Interviewer: The target is the bacterial UPF0102 protein A3G24_03390, with the sequence MNRRGEAAESLAAAFLQARGLTVTERNYRCRFGEIDIVARDGATLVFVEVRRRKSDAFGGPAESITAAKRAKIIRAARHYLSRRRSAPPCRFDAVLIHGEPPRIEWIRNAFGE

The starting minibinder is NPELLEENARRGLLTVEEILEMLPPKPRQMVQKMIEMERSGDSEGLRKLRKEYAQYQKDQAEGYERKMNQ

Structure prediction before any mutation:
């Protein structure tokens, strides 16, 4: 059971709302992958990966999300977009939740393709 | 803890308390309660409230879309 992820994802969604984004969907799943949070930043559609890290040590961008995980997120995002009439501008962000007590880091444009 | 606050400011990190202060009252209360439920091990309550919060956010987003389509 991934019990630690339930509050973390909700905290990430709350953080994005507090920063002015509109959260439109959570836990989008398709056969190609999954997206933790889909949000809008004005006209831009934002696909967000939420990661929880226990360590106080800072993990660099290269250690945050593996290439395989990024590929799955991108494929899931393409599937999400294929269901829409138009393709808005989009980006991929990450929300990192560090340590205990939790601290939130938001990385805009964390990856792309 | 002033040392953590200084480090968080350098890195652009936010604490849970800082996030809560930025929220309107309703989502603030919901998120506060989810955190309390996780700490106390109330897995059933947490699961239920998470669904309620997700639905609240979806309703806010759909309300925005309806307004734009009028």
């Amino acid at each position: 059971m991934n019990r630690r992820g339930e509050a973390a994802e909700s905290l990430a969604a709350a953080f994005l709302q507090a920063r002015g984004l509109t959260v439109t969907e959570r836990n989008y799943r398709c056969r190609f992958g999954e997206i933790d949070i889909v949000a809008r930043d004005g006209a831009t559609l934002v696909f967000v990966e939420v990661r929880r890290r226990k360590s106080d040590a800072f993990g660099g961008p290269a250690e945050s999300i593996t290439a395989a995980k990024r590929a799955k997120i991108i494929r899931a995002a393409r599937h999400y977009l294929s269901r829409r009439r138009s393709a808005p501008p989009c980006r991929f962000d990450a929300v990192l939740i560090h340590g205990e007590p939790p601290r939130i880091e938001w990385i805009r444009n964390a990856f792309g393709e | 803890n002033p040392e953590l606050l200084e480090e968080n400011a350098r890195r652009g990190l936010l604490t849970v308390e800082e996030i809560l202060e930025m929220l309107p009252p309703k989502p603030r209360q919901m998120v506060q309660k989810m955190i309390e439920m996780e700490r106390s091990g109330d897995s059933e309550g947490l699961r239920k409230l998470r669904k309620e919060y997700a639905q609240y956010q979806k309703d806010q987003a759909e309300g925005y879309e309806r307004k734009m389509n009028q």

Designer: Nothing here is measured in a lab; the structures and outcomes are all computed predictions.

Interviewer: The first mutant combines A54I and E65D in the binder's fourth helix. A54 grazes the target's R26, and E65 has no lasting contact. Which way does predicted binding move?

Designer: It improves, making this the baseline. I54 packs against target R26 and D65 forms a salt bridge with target R40, although binder L23 and Y53 lose some contacts. Either the added bulk or the charge pairing could be responsible.

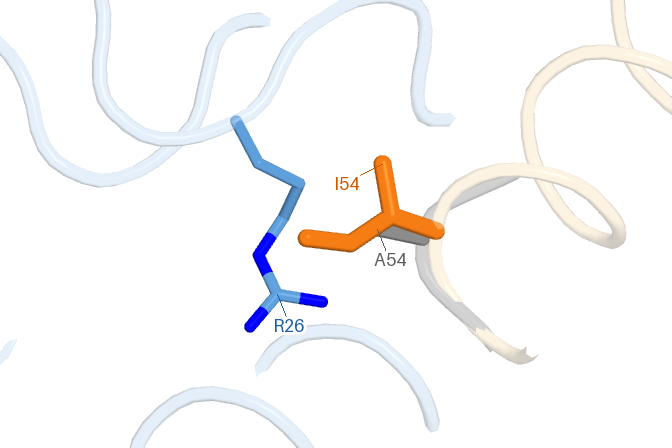
A54I beside target R26, with the old side chain gray, the new one orange and the target's residues blue. Here and below, any dashes link polar atoms that lie close in one sampled model; the text goes by what most predictions agree on, which may be fewer bonds.

Interviewer: Next come I54F and Q57M. I54 lies against target R26, while Q57 touches target V23 and hydrogen-bonds to R26. Is this predicted to be a stronger partner than the baseline?

Designer: No, a far weaker one, with no reliable binding arrangement. The ring may be too bulky, or methionine may miss glutamine's hydrogen bond.

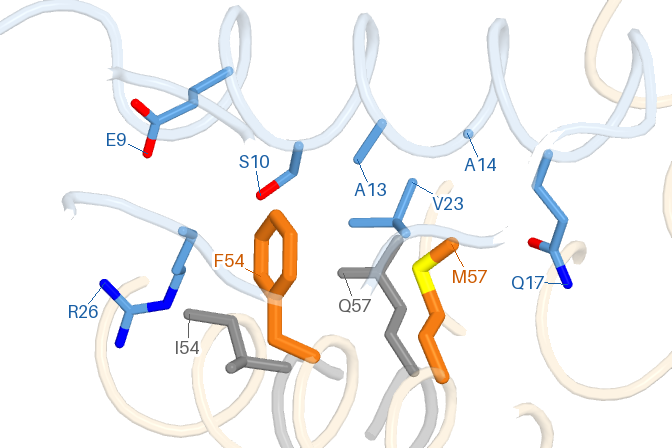
Q57M and I54F, with target residues including Q17, V23 and R26.

Interviewer: L14V and L23A shrink two loop residues. L14 meets target F15 and pairs its backbone with target I104; L23 rests on target A14. A better or worse binder in the prediction?

Designer: Neither, so the baseline stays. V14 keeps both interactions, and a backbone bond needs no particular side chain. A23 loses contact, but binder I19 now reaches target A14, perhaps compensating.

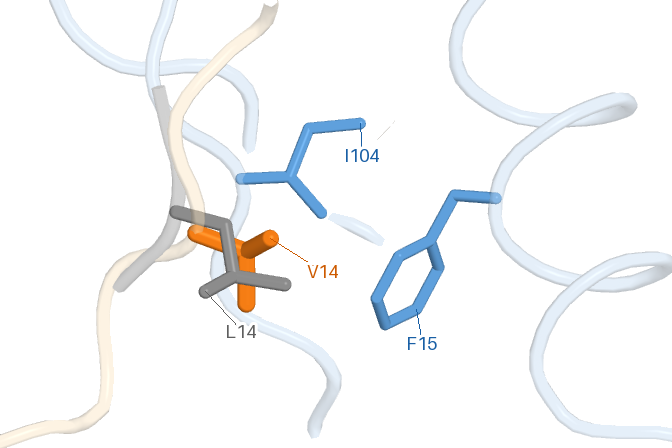
L14V with target F15 and I104.

Interviewer: A61, in the fourth helix, sits against target T24. What is the expected direction for A61E?

Designer: Binding deteriorates, so alanine stays. E61 touches target T22 as well as T24, and polar contacts appear elsewhere, so the contacts don't explain the loss. Possibly it is costly to partly bury an unpaired charge.

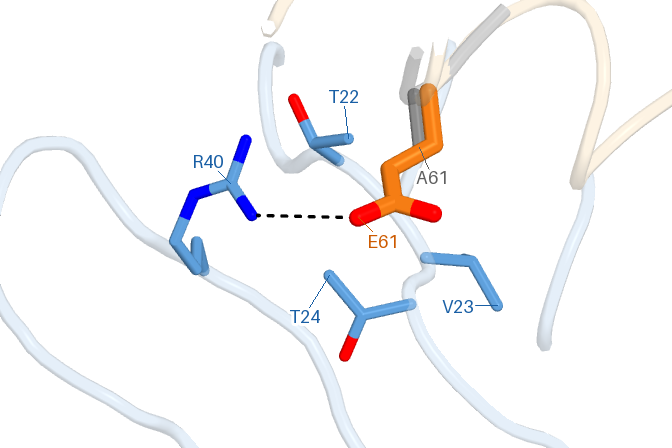
A61E with target T22, V23, T24 and R40.

Interviewer: Now N8F with R50A. N8, in the first helix, brushes target R103. R50, in the fourth, touches target E6, salt-bridges to E9 and hydrogen-bonds to N27, but lies near the like-charged R26. Does the target get a stronger predicted partner?

Designer: No, a much weaker one. F8 still only brushes R103, while A50 just grazes target S10. Emptying the space at position 50 is the likelier cause, though the changes aren't separated.

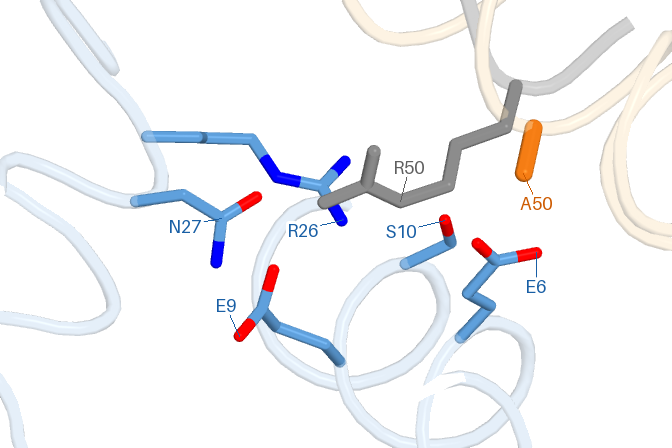
R50A with target E6, E9, S10, R26 and N27.

Interviewer: Take L13T and Q57L. The loop residue L13 contacts target E105, and Q57 has its contacts with target V23 and R26. Better or worse, as modelled?

Designer: Worse, so both are dropped. T13 touches target I104 and E105. L57 still meets V23 but cannot hydrogen-bond to R26. Both mutants with a nonpolar residue at 57 suffer, hinting that glutamine matters, but each carries a second change.

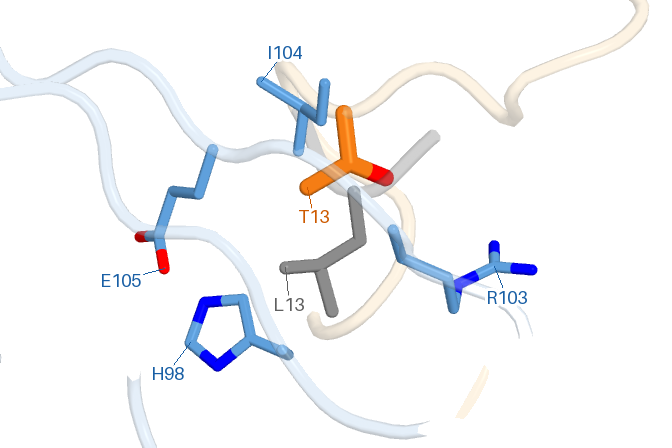
L13T with target H98, R103, I104 and E105.

Interviewer: Y64T and D65E lie late in the fourth helix. Y64 skims target T22 and G42, and D65 pairs with target R40. Does computed binding shift?

Designer: Not appreciably, and the baseline stands. Both new residues only skim R40. The salt bridge goes without evident cost, suggesting it contributes little.

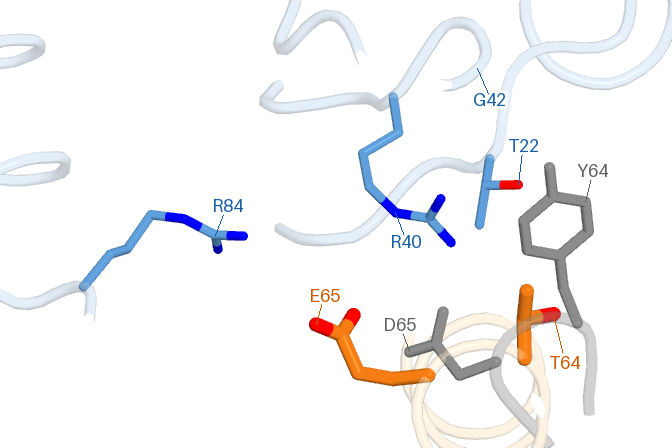
Y64T and D65E with target T22, R40, G42 and R84.

Interviewer: In the first helix, L4 makes no stable target contact and N8 only brushes target R103. Are L4F and N8L expected to make a stronger partner?

Designer: No, a weaker one. Neither new side chain settles on the target, so the contacts say little about why. Hydrophobic groups that find nothing to cover generally offer no benefit.

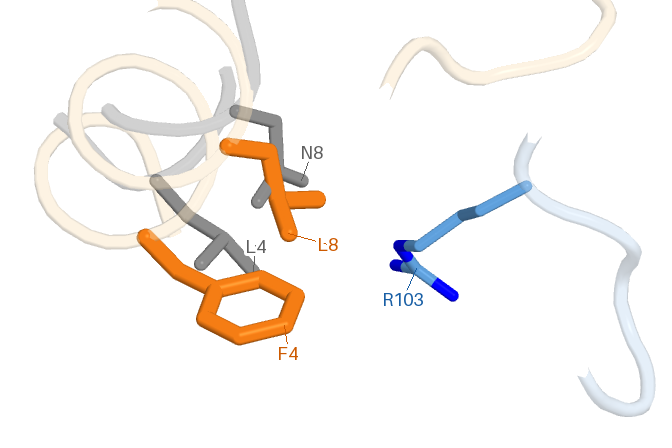
N8L and L4F, shown with target R103.

Interviewer: L23A returns, now with E38R. L23 rests on target A14. E38, in the third helix, lies against target R3, R4 and A7 and hydrogen-bonds to R4's backbone. What kind of binder is predicted?

Designer: A far worse one, without a dependable pose. Since L23A is tolerated alongside L14V, suspicion falls on E38R, which would put a positive charge beside two target arginines.

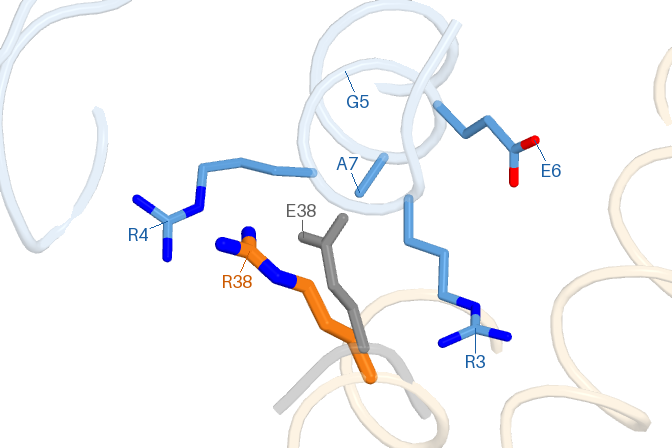
E38R with target R3, R4, G5, E6 and A7.

Interviewer: Then R50H with A61L. R50 contacts target E6, E9 and N27, and A61 meets target T24. Which direction does the prediction take?

Designer: Sharply downward, with no trustworthy complex to inspect. Histidine may fail to replace arginine's contacts, or leucine may crowd T24. Crowding would also fit A61E.

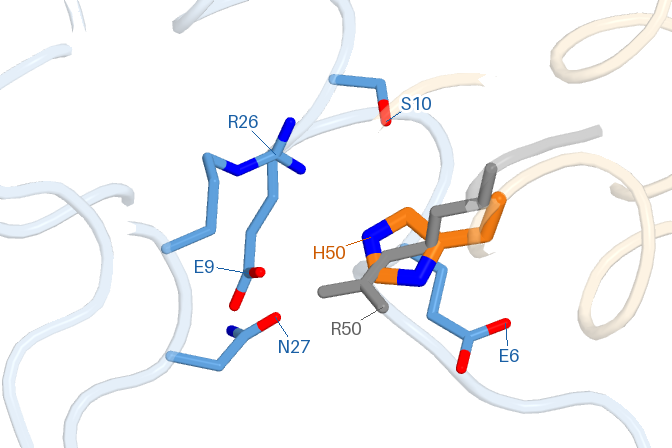
R50H with target E6, E9, S10, R26 and N27.

Interviewer: L46, early in the fourth helix, only just reaches target R3 and E6. Does L46F give a stronger partner in the prediction?

Designer: Yes, and it becomes the baseline. F46 packs against target R3, E6 and A7, probably filling space that leucine leaves open. Even charged residues have carbon stretches that a ring can cover. Binder L23 and V31 also gain contacts along that target helix, while D65's salt bridge drops out.

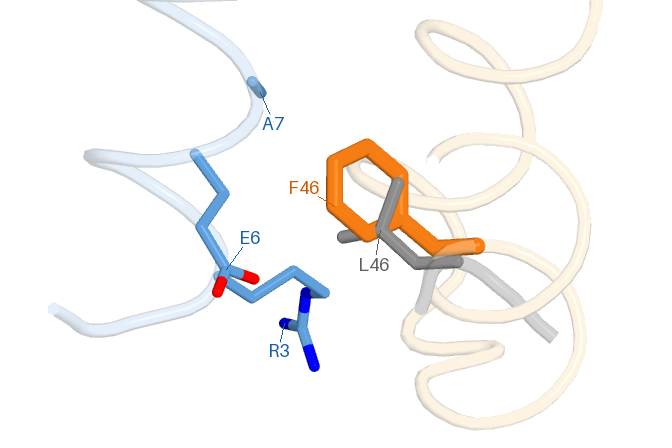
L46F with target R3, E6 and A7.

Interviewer: Next are M22F and I54P. M22, in the second helix, touches target A18, and I54 lies on target R26. Is the modelled binder better or worse?

Designer: Much worse, with no convincing placement on the target. Proline lacks the backbone hydrogen a helix needs and may distort the fourth helix. The rigid ring at 22 could also fit poorly.

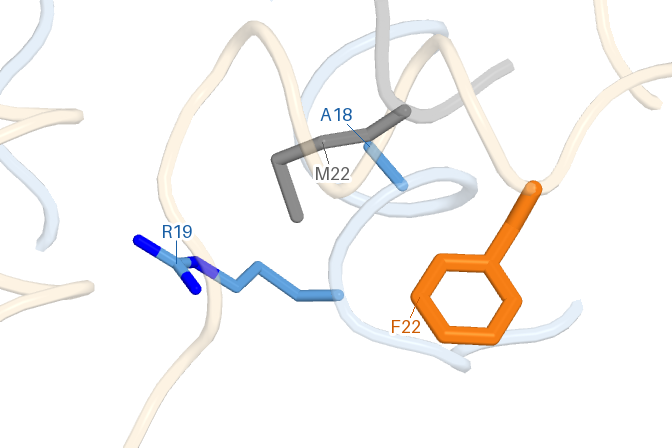
M22F laid onto the earlier design's pose, with target A18 and R19.

Interviewer: What about L13F with Y64S? In this baseline, L13 touches target F58 and E105, while Y64 lies on target R40 and hydrogen-bonds to G42's backbone. Any predicted movement?

Designer: Essentially none, so neither is kept. F13 adds target H98 and R103 to its contacts, and S64 hydrogen-bonds to R40. The effects may cancel, or neither side chain may matter much.

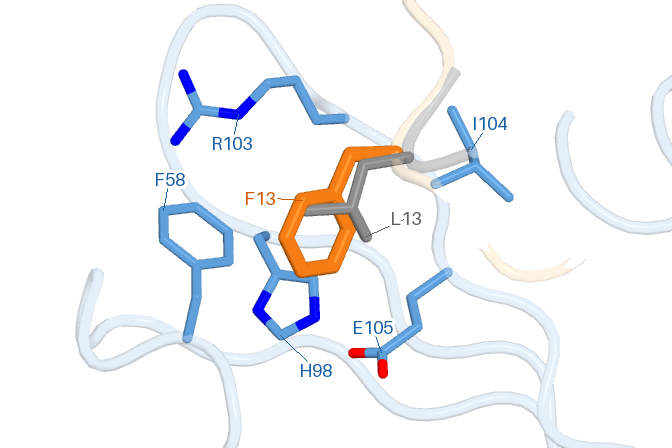
L13F with target F58, H98, R103, I104 and E105.

Interviewer: L13G and I19V both trim side chains. L13 touches target F58 and E105; I19, in the second helix, meets target A14, F15 and I104. Is a stronger partner expected?

Designer: Yes, and both enter the baseline. G13 makes a backbone hydrogen bond to target R103, and V19 retains F15 and I104. Glycine's flexibility may let the loop settle against the target's strand, in a way threonine and phenylalanine may not. Valine could equally contribute.

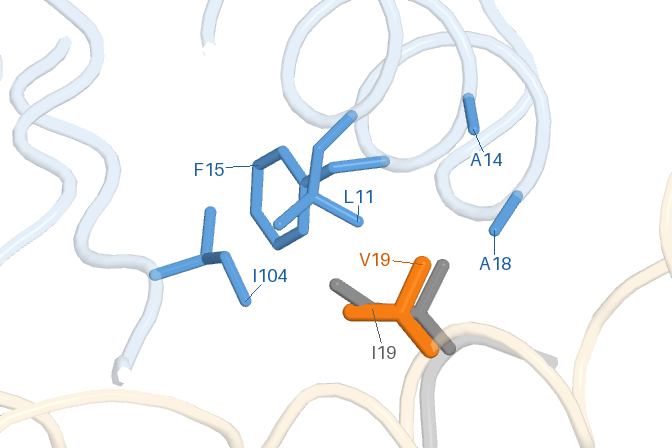
I19V with target L11, A14, F15, A18 and I104.

Interviewer: Now G12L and V16F. G12, in the same loop, makes a backbone hydrogen bond to target H98, and V16, in the second helix, sits against target L11 and P102. How does this binder compare in the prediction?

Designer: It is far worse, and no reliable pose emerges. The loop may need a backbone shape that favors glycine, or phenylalanine may overfill valine's space.

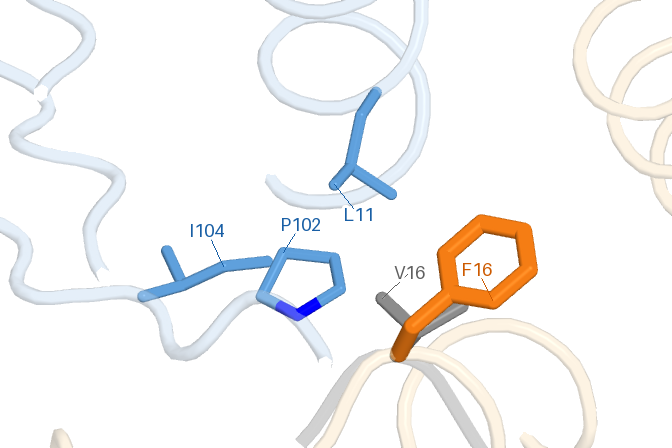
V16F with target L11, P102 and I104.

Interviewer: The loop residue P24 has only a glancing contact with target Q17. Where does P24Q take predicted binding?

Designer: It stays level, and proline remains. Q24 makes no persistent contact, and a few others shift elsewhere. The position appears peripheral.

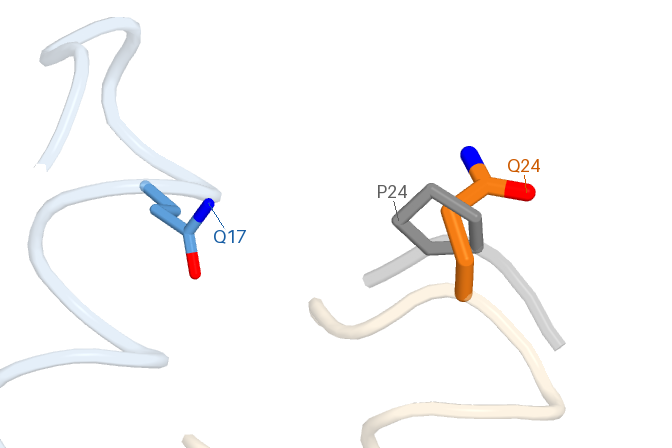
P24Q with target Q17.

Interviewer: Its neighbor L23 now lies against target A14, Q17 and A18. Would L23F be a stronger partner, as computed?

Designer: No, a far weaker one, with no credible docked arrangement. Given that alanine is tolerated in one pairing, the likely problem is too little room for a ring against the target's helix.

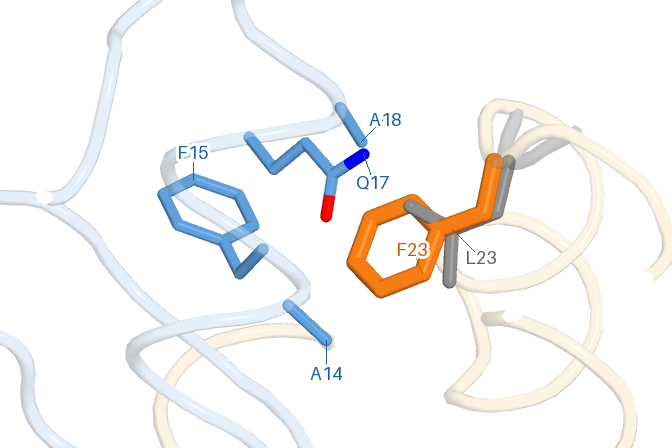
L23F laid onto the earlier design's pose, with target A14, F15, Q17 and A18.

Interviewer: R50 still touches target E6 and bonds with E9 and N27, close to the positive R26. Is R50F predicted to be a better or worse binder?

Designer: A better one, and it is kept. F50 gives up the polar bonds and packs against target E9, S10, A13 and R26, while binder R47 forms a salt bridge with target E6. The ring probably fills this patch while removing repulsion from R26. Alanine and histidine also remove arginine's charge, yet their mutants fare badly, so a large nonpolar surface may be key, though both carry another change.

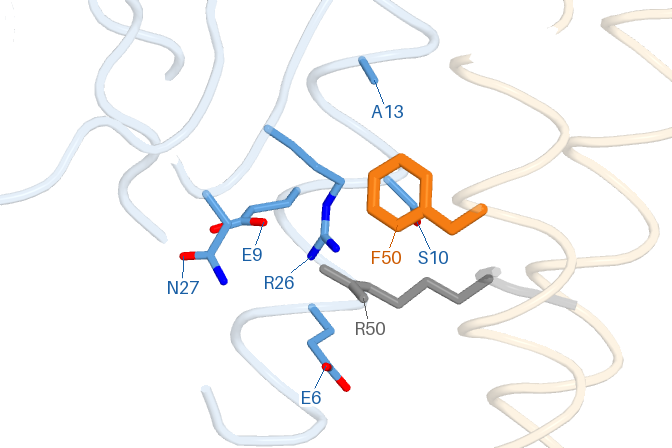
R50F with target E6, E9, S10, A13, R26 and N27.

Interviewer: Which design is best overall?

Designer: That last mutant, carrying L13G, I19V, L46F, R50F, A54I and E65D. It has a confidently modelled interface and is predicted to bind far better than the start. Its sequence is NPELLEENARRGGLTVEEVLEMLPPKPRQMVQKMIEMERSGDSEGFRKLFKEYIQYQKDQAEGYDRKMNQ

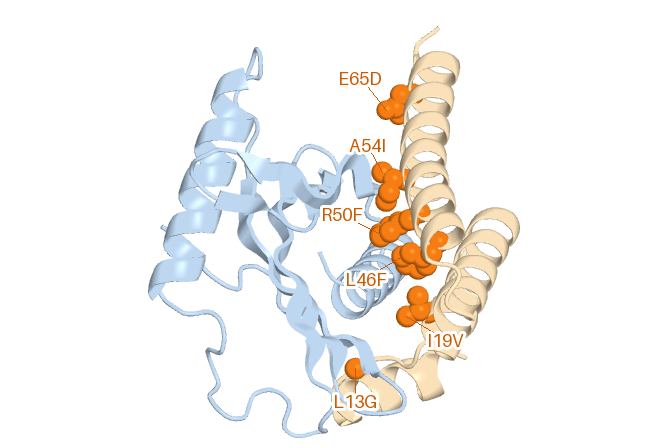
The final complex, with the target pale blue, the binder pale orange and side chains that differ from the start as orange spheres.

Interviewer: What does this target want from a binder?

Designer: The predictions favor broad coverage of its first helix. The clearest gains come from phenylalanines at binder positions 46 and 50, over target E6, E9, S10, A13 and R26. Around them, binder R47 pairs with target E6, Y53 hydrogen-bonds to target Q17, and I54 and Q57 meet the strand at target V23 and T24.

On the other side, they favor a glycine-containing loop whose backbone bonds to target R103 and I104. Modest hydrophobic residues at binder 14, 16, 19, 22 and 23 cover target L11, A14, F15 and A18. Binder 24, 64 and 65 seem more forgiving.

They disfavor a ring at binder 23 and glutamate at 61. With less certainty, because the changes come in pairs, avoid extra bulk at 12, 16 and 22, proline or a ring at 54, a nonpolar residue at 57, alanine or histidine at 50, added hydrophobic groups at 4 and 8, and a positive charge at 38, beside the target's arginines.